Minibinder substitutions against an archaeal VapC9 PIN-like protein

The target was an archaeal VapC9 PIN-like domain-containing protein, possibly a single domain of it. Its site was a largely helical surface with a hydrophobic patch bordered by charged side chains.

Target sequence: MEQSSKVAFDTNMLLNIARFNIDVFEETGKLLGKAEFVVPRQVIQELDKLSHNGPKTRKEANVAKILIEKRHVKIVENAEKGADEALRKMAPETIIATNDKELKNSVKKLNGKVLYLRQKKKLEIC

Starting 67-residue minibinder: QKIKLSELKISDLSTSTLMFLLQFYIYYQEYIGGDDDEEDADVFYKNPNKSIRYIARKFLKYKKKNQ

Co-folded model of the target and the binder:
């Protein structure tokens, strides 16, 4: 019986969709094969806040929201106060997609895996 | 496939077409500096199909304007 990978995305990784013209969900699938895409509610809340900022940030957040819908990304409910804590709590069972060095280090301390964006278009696992 | 703009859904679009429209949306103001759209951010969040229709409408308007 084959297990699929579960991957959770932080807010900045989702903003990278617009910033670098990359479908991070498609690229994750190419790298990992079958994958379940999730985001914690706190990431959705951060995208909502960014949708009320200046015109460029709003558009980047809106692009992320549209692609979340297109890819049927599941929203995970939890009791954590912030997005980083919610993401840390998903490790090590869930791969954490982030370029944030502090979050990356926290996940690796939990023996989790981190998916990160390199050279604007290459997703890699460490 | 023949779909009226008012009936367009995200599911009707290939991922490549969707990414193209989203890139246009990102750069729309930079290209024309024109119509500010007063679409509420909550509308974008709550109704993705309406959001993509809005973007497609803006693209067609831009294309017609820049023929």
């Amino acid at each position: 019986m084959e297990q699929s990978s579960k991957v959770a995305f932080d807010t900045n990784m989702l903003l990278n969709i617009a910033r670098f013209n990359i479908d991070v969900f498609e690229e994750t699938g190419k790298l990992l094969g079958k994958a379940e895409f999730v985001v914690p509610r706190q990431v959705i809340q951060e995208l909502d806040k960014l949708s009320h900022n200046g015109p460029k940030t709003r558009k980047e957040a809106n692009v992320a929201k549209i692609l979340i819908e297109k890819r049927h990304v599941k929203i995970v409910e939890n009791a954590e106060k912030g997005a980083d804590e919610a993401l840390r709590k998903m490790a090590p069972e869930t791969i954490i997609a982030t370029n944030d060095k502090e979050l990356k280090n926290s996940v690796k301390k939990l023996n989790g895996k981190v998916l990160y964006l390199r050279q604007k278009k290459k997703l890699e696992i460490c | 496939q023949k779909i009226k703009l008012s009936e367009l859904k995200i599911s009707d679009l290939s991922t490549s077409t969707l990414m193209f429209l989203l890139q246009f949306y990102i750069y729309y103001q930079e290209y024309i500096g024109g119509d500010d759209d007063e679409e509420d951010a909550d509308v974008f969040y709550k109704n993705p199909n309406k959001s993509i229709r809005y973007i497609a409408r803006k693209f067609l308007k831009y294309k017609k304007k820049n023929q």

Binder helix 1 lay across target V63 and I66, while helix 2 and nearby loops reached target K65, E69 and K70. All structures and binding outcomes here were computed, and none was measured. Each mutant was made from, and compared with, the current lead, initially the starting design. Substitutions always refer to the binder.

Mutant 1. S11D left predicted binding about the same. The loop serine had only grazed target K70, and aspartate merely brushed target K70 and H72, forming no salt bridge. The substitution was not kept.

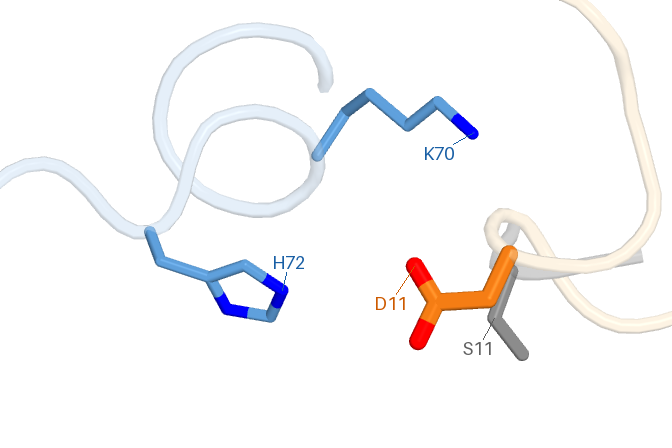
S11D beside target K70 and H72, with the old side chain gray, the new one orange and target residues blue. Only one of the repeated predictions is pictured each time, with dashes for its possible hydrogen bonds; the text counts only contacts that most of the models share.

Mutant 2. P48E was strongly disfavored by the calculation. The proline, early in helix 2, had rested against target E69, and the mutant could not be placed reliably. Charge repulsion or the loss of proline's backbone constraint may have been responsible.

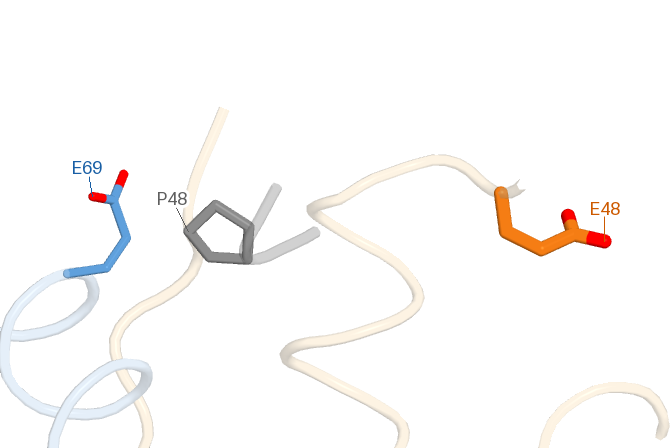
P48E overlaid on the lead's pose, with target E69.

Mutant 3. P48D/S51I ranked far worse. These helix 2 positions had contacted target E69 and I66, respectively, and the new binding mode was uncertain. Another acid near E69 was a plausible cause, although the two substitutions were not separated.

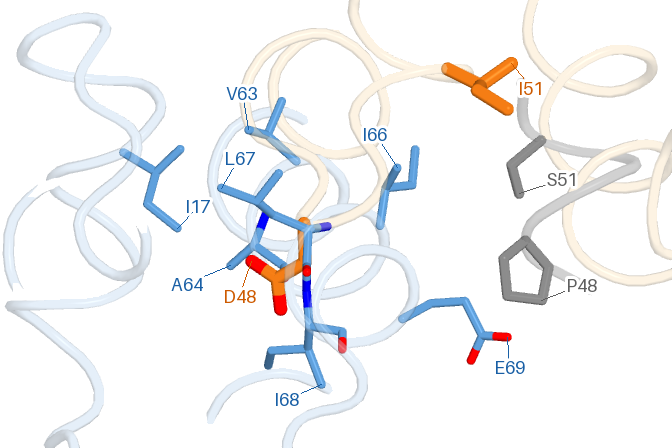
P48D/S51I overlaid on the lead's pose, with target residues including I66 and E69.

Mutant 4. S11T/L18F was predicted to diminish binding sharply. Binder S11 was peripheral, but L18 in helix 1 had nestled against target I66 and K70. No dependable pose emerged. The larger ring may have fitted poorly, though the threonine could also have contributed.

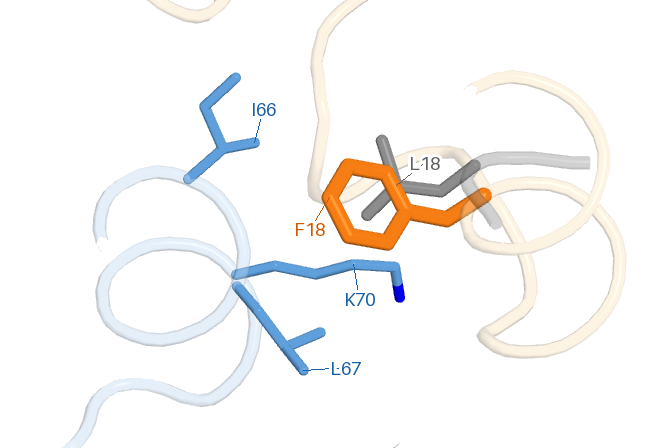
L18F with target I66, L67 and K70.

Mutant 5. L18D was expected to hurt badly. Leucine's contacts with target I66 and K70 gave way to an uncertain pose. Even with a lysine nearby, the position seemed to need a nonpolar side chain, since burying a carboxylate against isoleucine is costly.

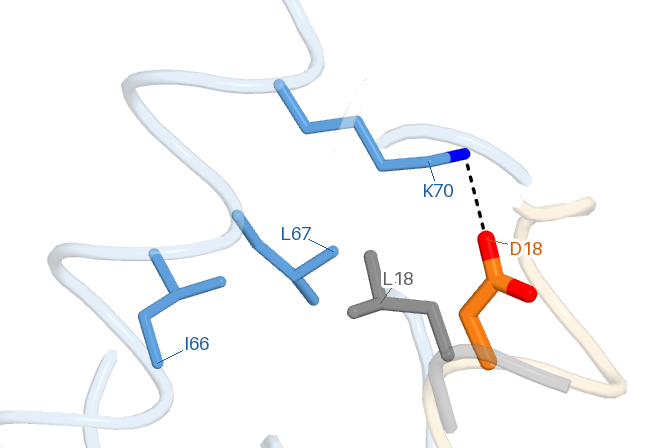
L18D with target I66, L67 and K70.

Mutant 6. I10T/P48Q had a large negative predicted effect. Binder I10, in a loop, had covered target I66, E69 and K70, and P48 had met target E69. Both replacements were more polar, and either could have explained why the complex was no longer modelled with confidence.

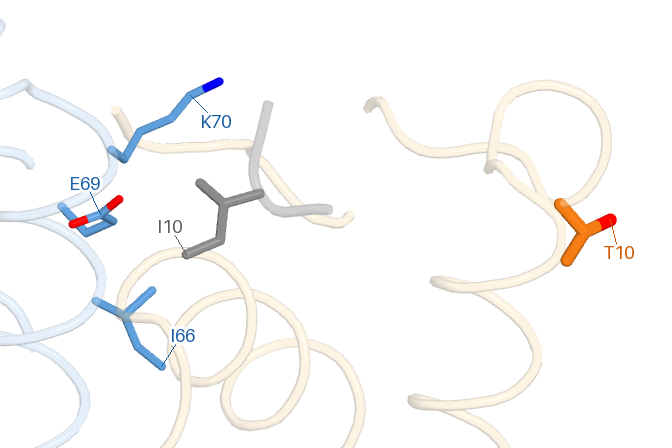
I10T overlaid on the lead's pose, with target I66, E69 and K70.

Mutant 7. A41E/P48M ranked far below the current lead. The loop alanine had made only glancing contact with target S51, and the mutant had no reliable placement. Methionine put no charge beside target E69, which hinted that losing proline mattered in itself, but A41E confounded the comparison.

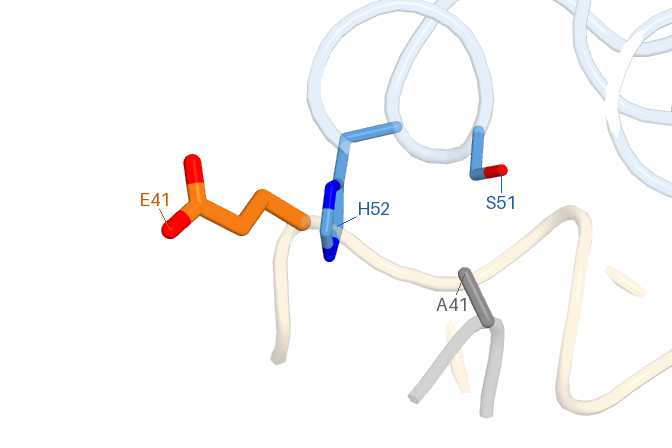
A41E overlaid on the lead's pose, with target S51 and H52.

Mutant 8. T15D was essentially neutral in the calculation. The helix 1 threonine had made little contact, whereas aspartate formed salt bridges with target K70 and R71. It also approached the like-charged target E26, while binder L18 lost target I66 and binder M19 lost target I17 and N21. Gains and costs may have cancelled, and the lead was unchanged.

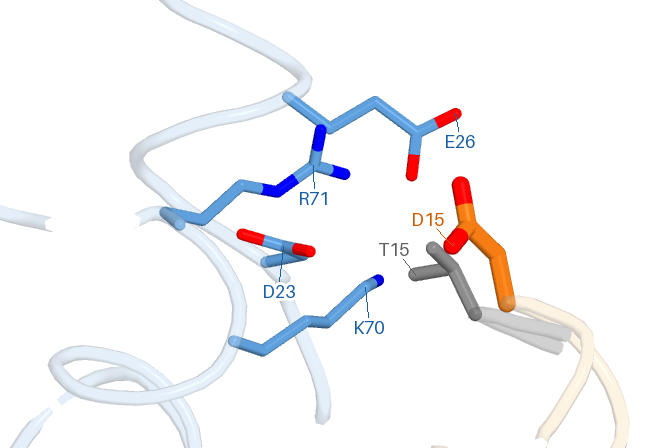
T15D with target D23, E26, K70 and R71.

Mutant 9. P48V ranked worse. The proline contact with target E69 was again replaced by an uncertain pose. Valine is small and nonpolar, so this single substitution suggested that proline's ring shape or backbone rigidity was what suited the position.

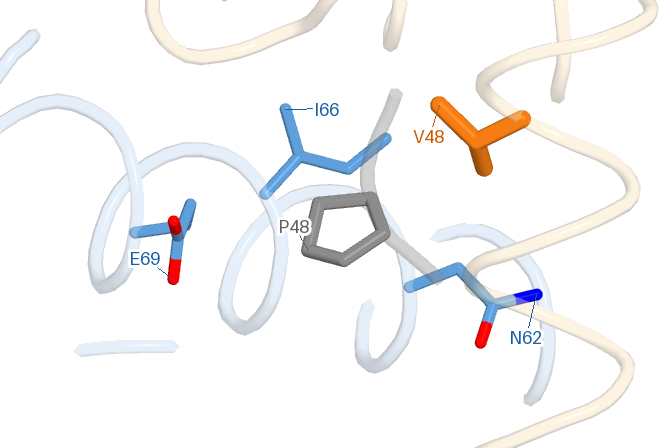
P48V overlaid on the lead's pose, with target N62, I66 and E69.

Mutant 10. L22I was disfavored by the calculation. The helix 1 leucine had sat on target V63 and I66, and its isomer yielded no trustworthy pose. Branching closer to the backbone may have spoiled the fit despite similar hydrophobicity.

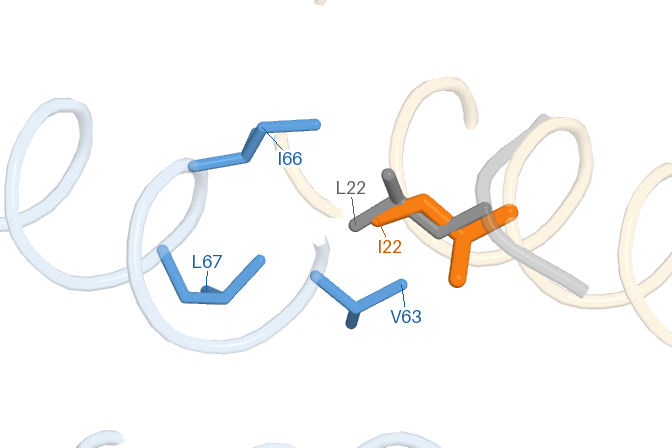
L22I with target V63, I66 and L67.

Mutant 11. Y45F/S51I was predicted to boost binding and became the current lead. The loop tyrosine had lain against target D48 and K65; phenylalanine contacted target S51 and made a backbone hydrogen bond with target K65. Binder I51 retained serine's contact with target I66 and added target N62. Elsewhere, binder L22 gained target L67, while binder M19 lost target I17, N21 and I22. More nonpolar coverage may have helped, but neither substitution could be credited alone. S51I was evidently tolerated here, which pointed to P48D as the likelier problem in mutant 3.

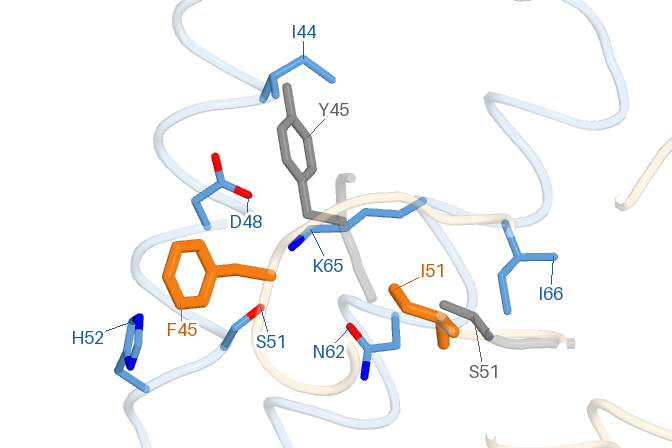
Y45F/S51I with target residues including D48, S51, N62, K65 and I66.

Mutant 12. M19F/K46L ranked about level with the current lead. Both original residues had been marginal at the interface. Phenylalanine in helix 1 now met target D23 and L67, and the loop leucine met target D48. Nonpolar contact with acidic residues may have offered little, and the pair was dropped.

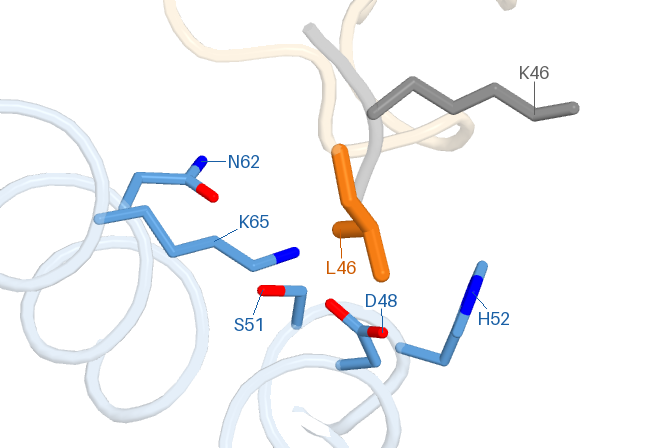
K46L with target D48, S51, H52, N62 and K65.

Mutant 13. L22R was predicted to diminish binding greatly. Leucine had occupied the patch formed by target V63, I66 and L67, and the arginine mutant could not be positioned confidently. A long, charged side chain probably suited neither the shape nor the chemistry of that patch.

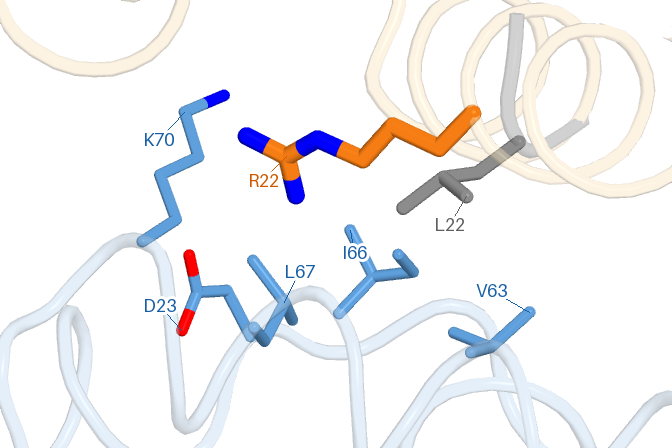
L22R with target residues including V63, I66 and L67.

Mutant 14. F45L/I51Y was heavily disfavored by the calculation. Binder F45 had engaged target S51 and K65, and I51 had fitted against target N62 and I66. The resulting pose was unreliable. Tyrosine may have been too bulky for position 51, although its effect was not isolated.

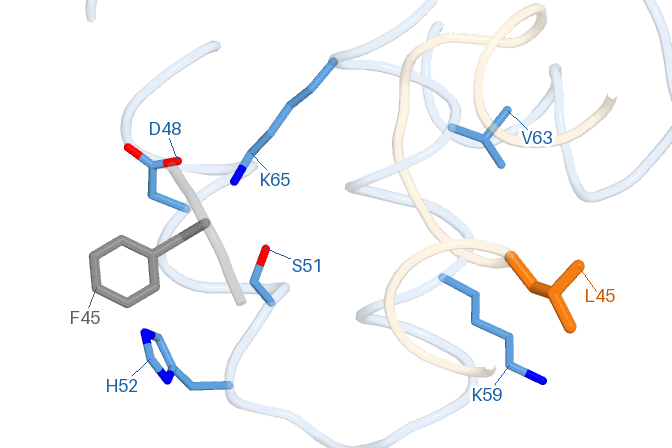
F45L overlaid on the lead's pose, with target residues including D48, S51 and K65.

Mutant 15. L13Y/P48H ranked much worse. The loop residue L13 had made a backbone hydrogen bond with target K70, and binder P48 had touched target K65 and E69. No convincing pose remained. This matched the other proline replacements, leaving the role of L13Y unresolved.

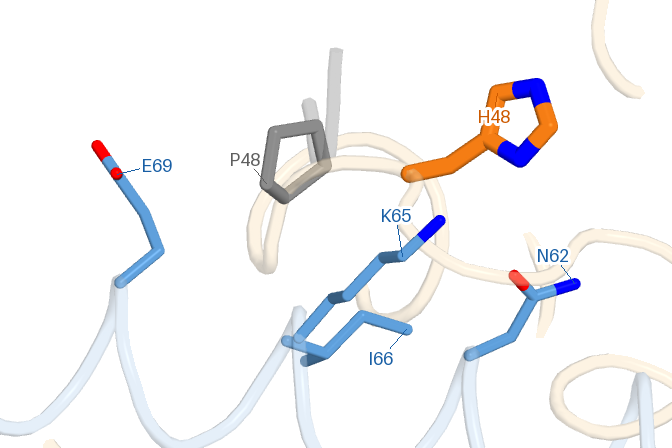
P48H overlaid on the lead's pose, with target N62, K65, I66 and E69.

Mutant 16. I52L was expected to help and was carried forward as the current lead. Both side chains at this helix 2 position only skimmed target I66, so direct contact did not explain the result. Elsewhere, binder E38 formed a salt bridge with target R58, binder Q29 reached target K59 and binder M19 met target D23, while binder P48 lost target K65. Leucine may have acted indirectly by adjusting the binder's fold.

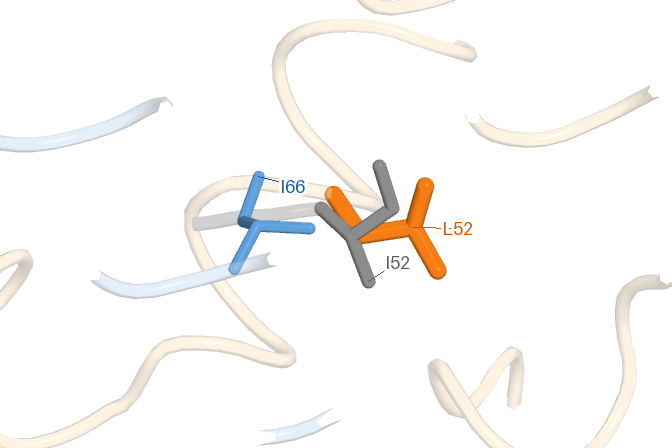
I52L with target I66.

Mutant 17. V43I/F45T had a positive predicted effect and became the current lead. The loop valine had lacked steady target contact, whereas isoleucine leaned on target R58 and made a backbone hydrogen bond with target N62. Binder F45 had by then contacted target I44, L47, D48 and K65, but threonine only brushed K65. Binder F44 gained target H52 and R58, binder D36 formed a salt bridge with target R58, and binder D42 no longer sat near the like-charged target D48. The loop appeared to have resettled around R58, an effect attributable only to the pair.

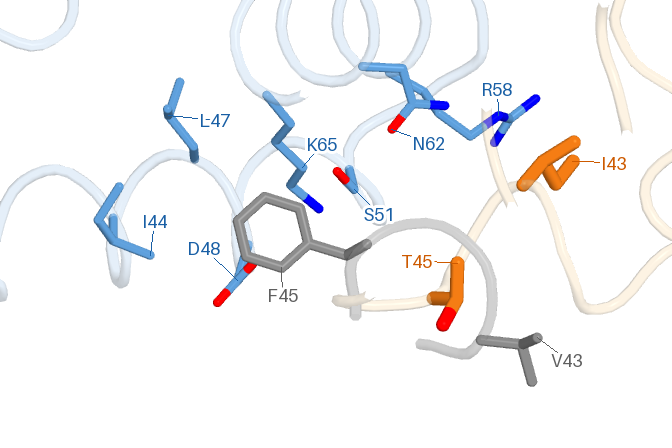
V43I/F45T with target residues including D48, R58, N62 and K65.

Mutant 18. L13E/I43L was expected to hurt substantially. Binder L13 had hydrogen-bonded through the backbone to target K70, and I43 had engaged target R58 and N62. The new pose was uncertain. Either side chain could have disturbed a loop that supported a backbone hydrogen bond, and the lead stayed as it was.

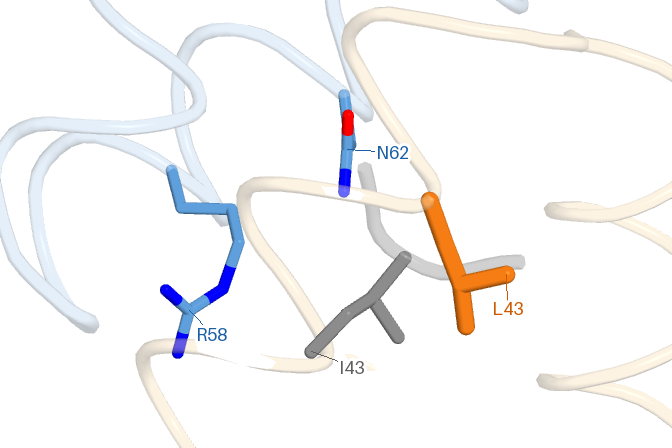
I43L overlaid on the lead's pose, with target R58 and N62.

The best design overall was mutant 17, carrying V43I/Y45T/S51I/I52L relative to the start. It ranked far better than the starting design, and its predicted interface was confident.

Final sequence: QKIKLSELKISDLSTSTLMFLLQFYIYYQEYIGGDDDEEDADIFTKNPNKILRYIARKFLKYKKKNQ

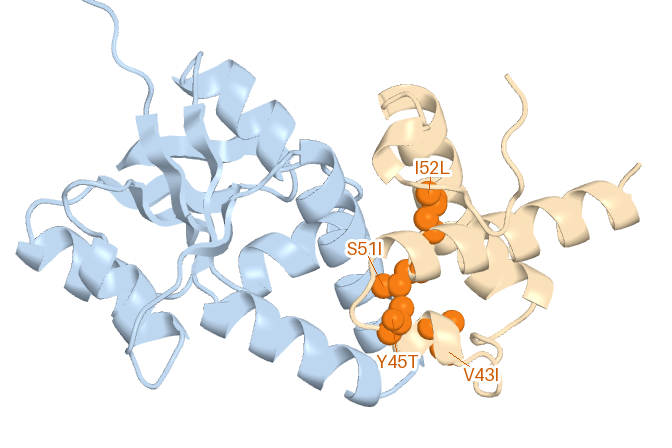
The final complex, with the target pale blue, the binder pale orange and side chains that differ from the start shown as orange spheres.

The predictions favored a closely fitted nonpolar cover over target V63 and I66, supplied by binder I10, L18, L22, I26, P48 and I51. Leucine was preferred at binder positions 18 and 22, and proline at 48. Binder Y25 added contacts with target K59 and V63 and a hydrogen bond with target N62, while binder L13 held a backbone hydrogen bond with target K70. The best-ranked loop combined I43 and F44 against target R58 with a small threonine at 45, and leucine was favored at the peripheral position 52. Binder D36 and E38 paired with target R58, and binder E30 with target K59, although these acids were never varied.

The calculations argued against replacing binder P48, putting charge at binder position 18 or 22, or changing the branching at 22. Aromatic rings at 18 and 51 were also suspect, but were tested only in pairs. Extra contacts at the rim, from binder positions 11, 15, 19 and 46, brought no clear predicted gain.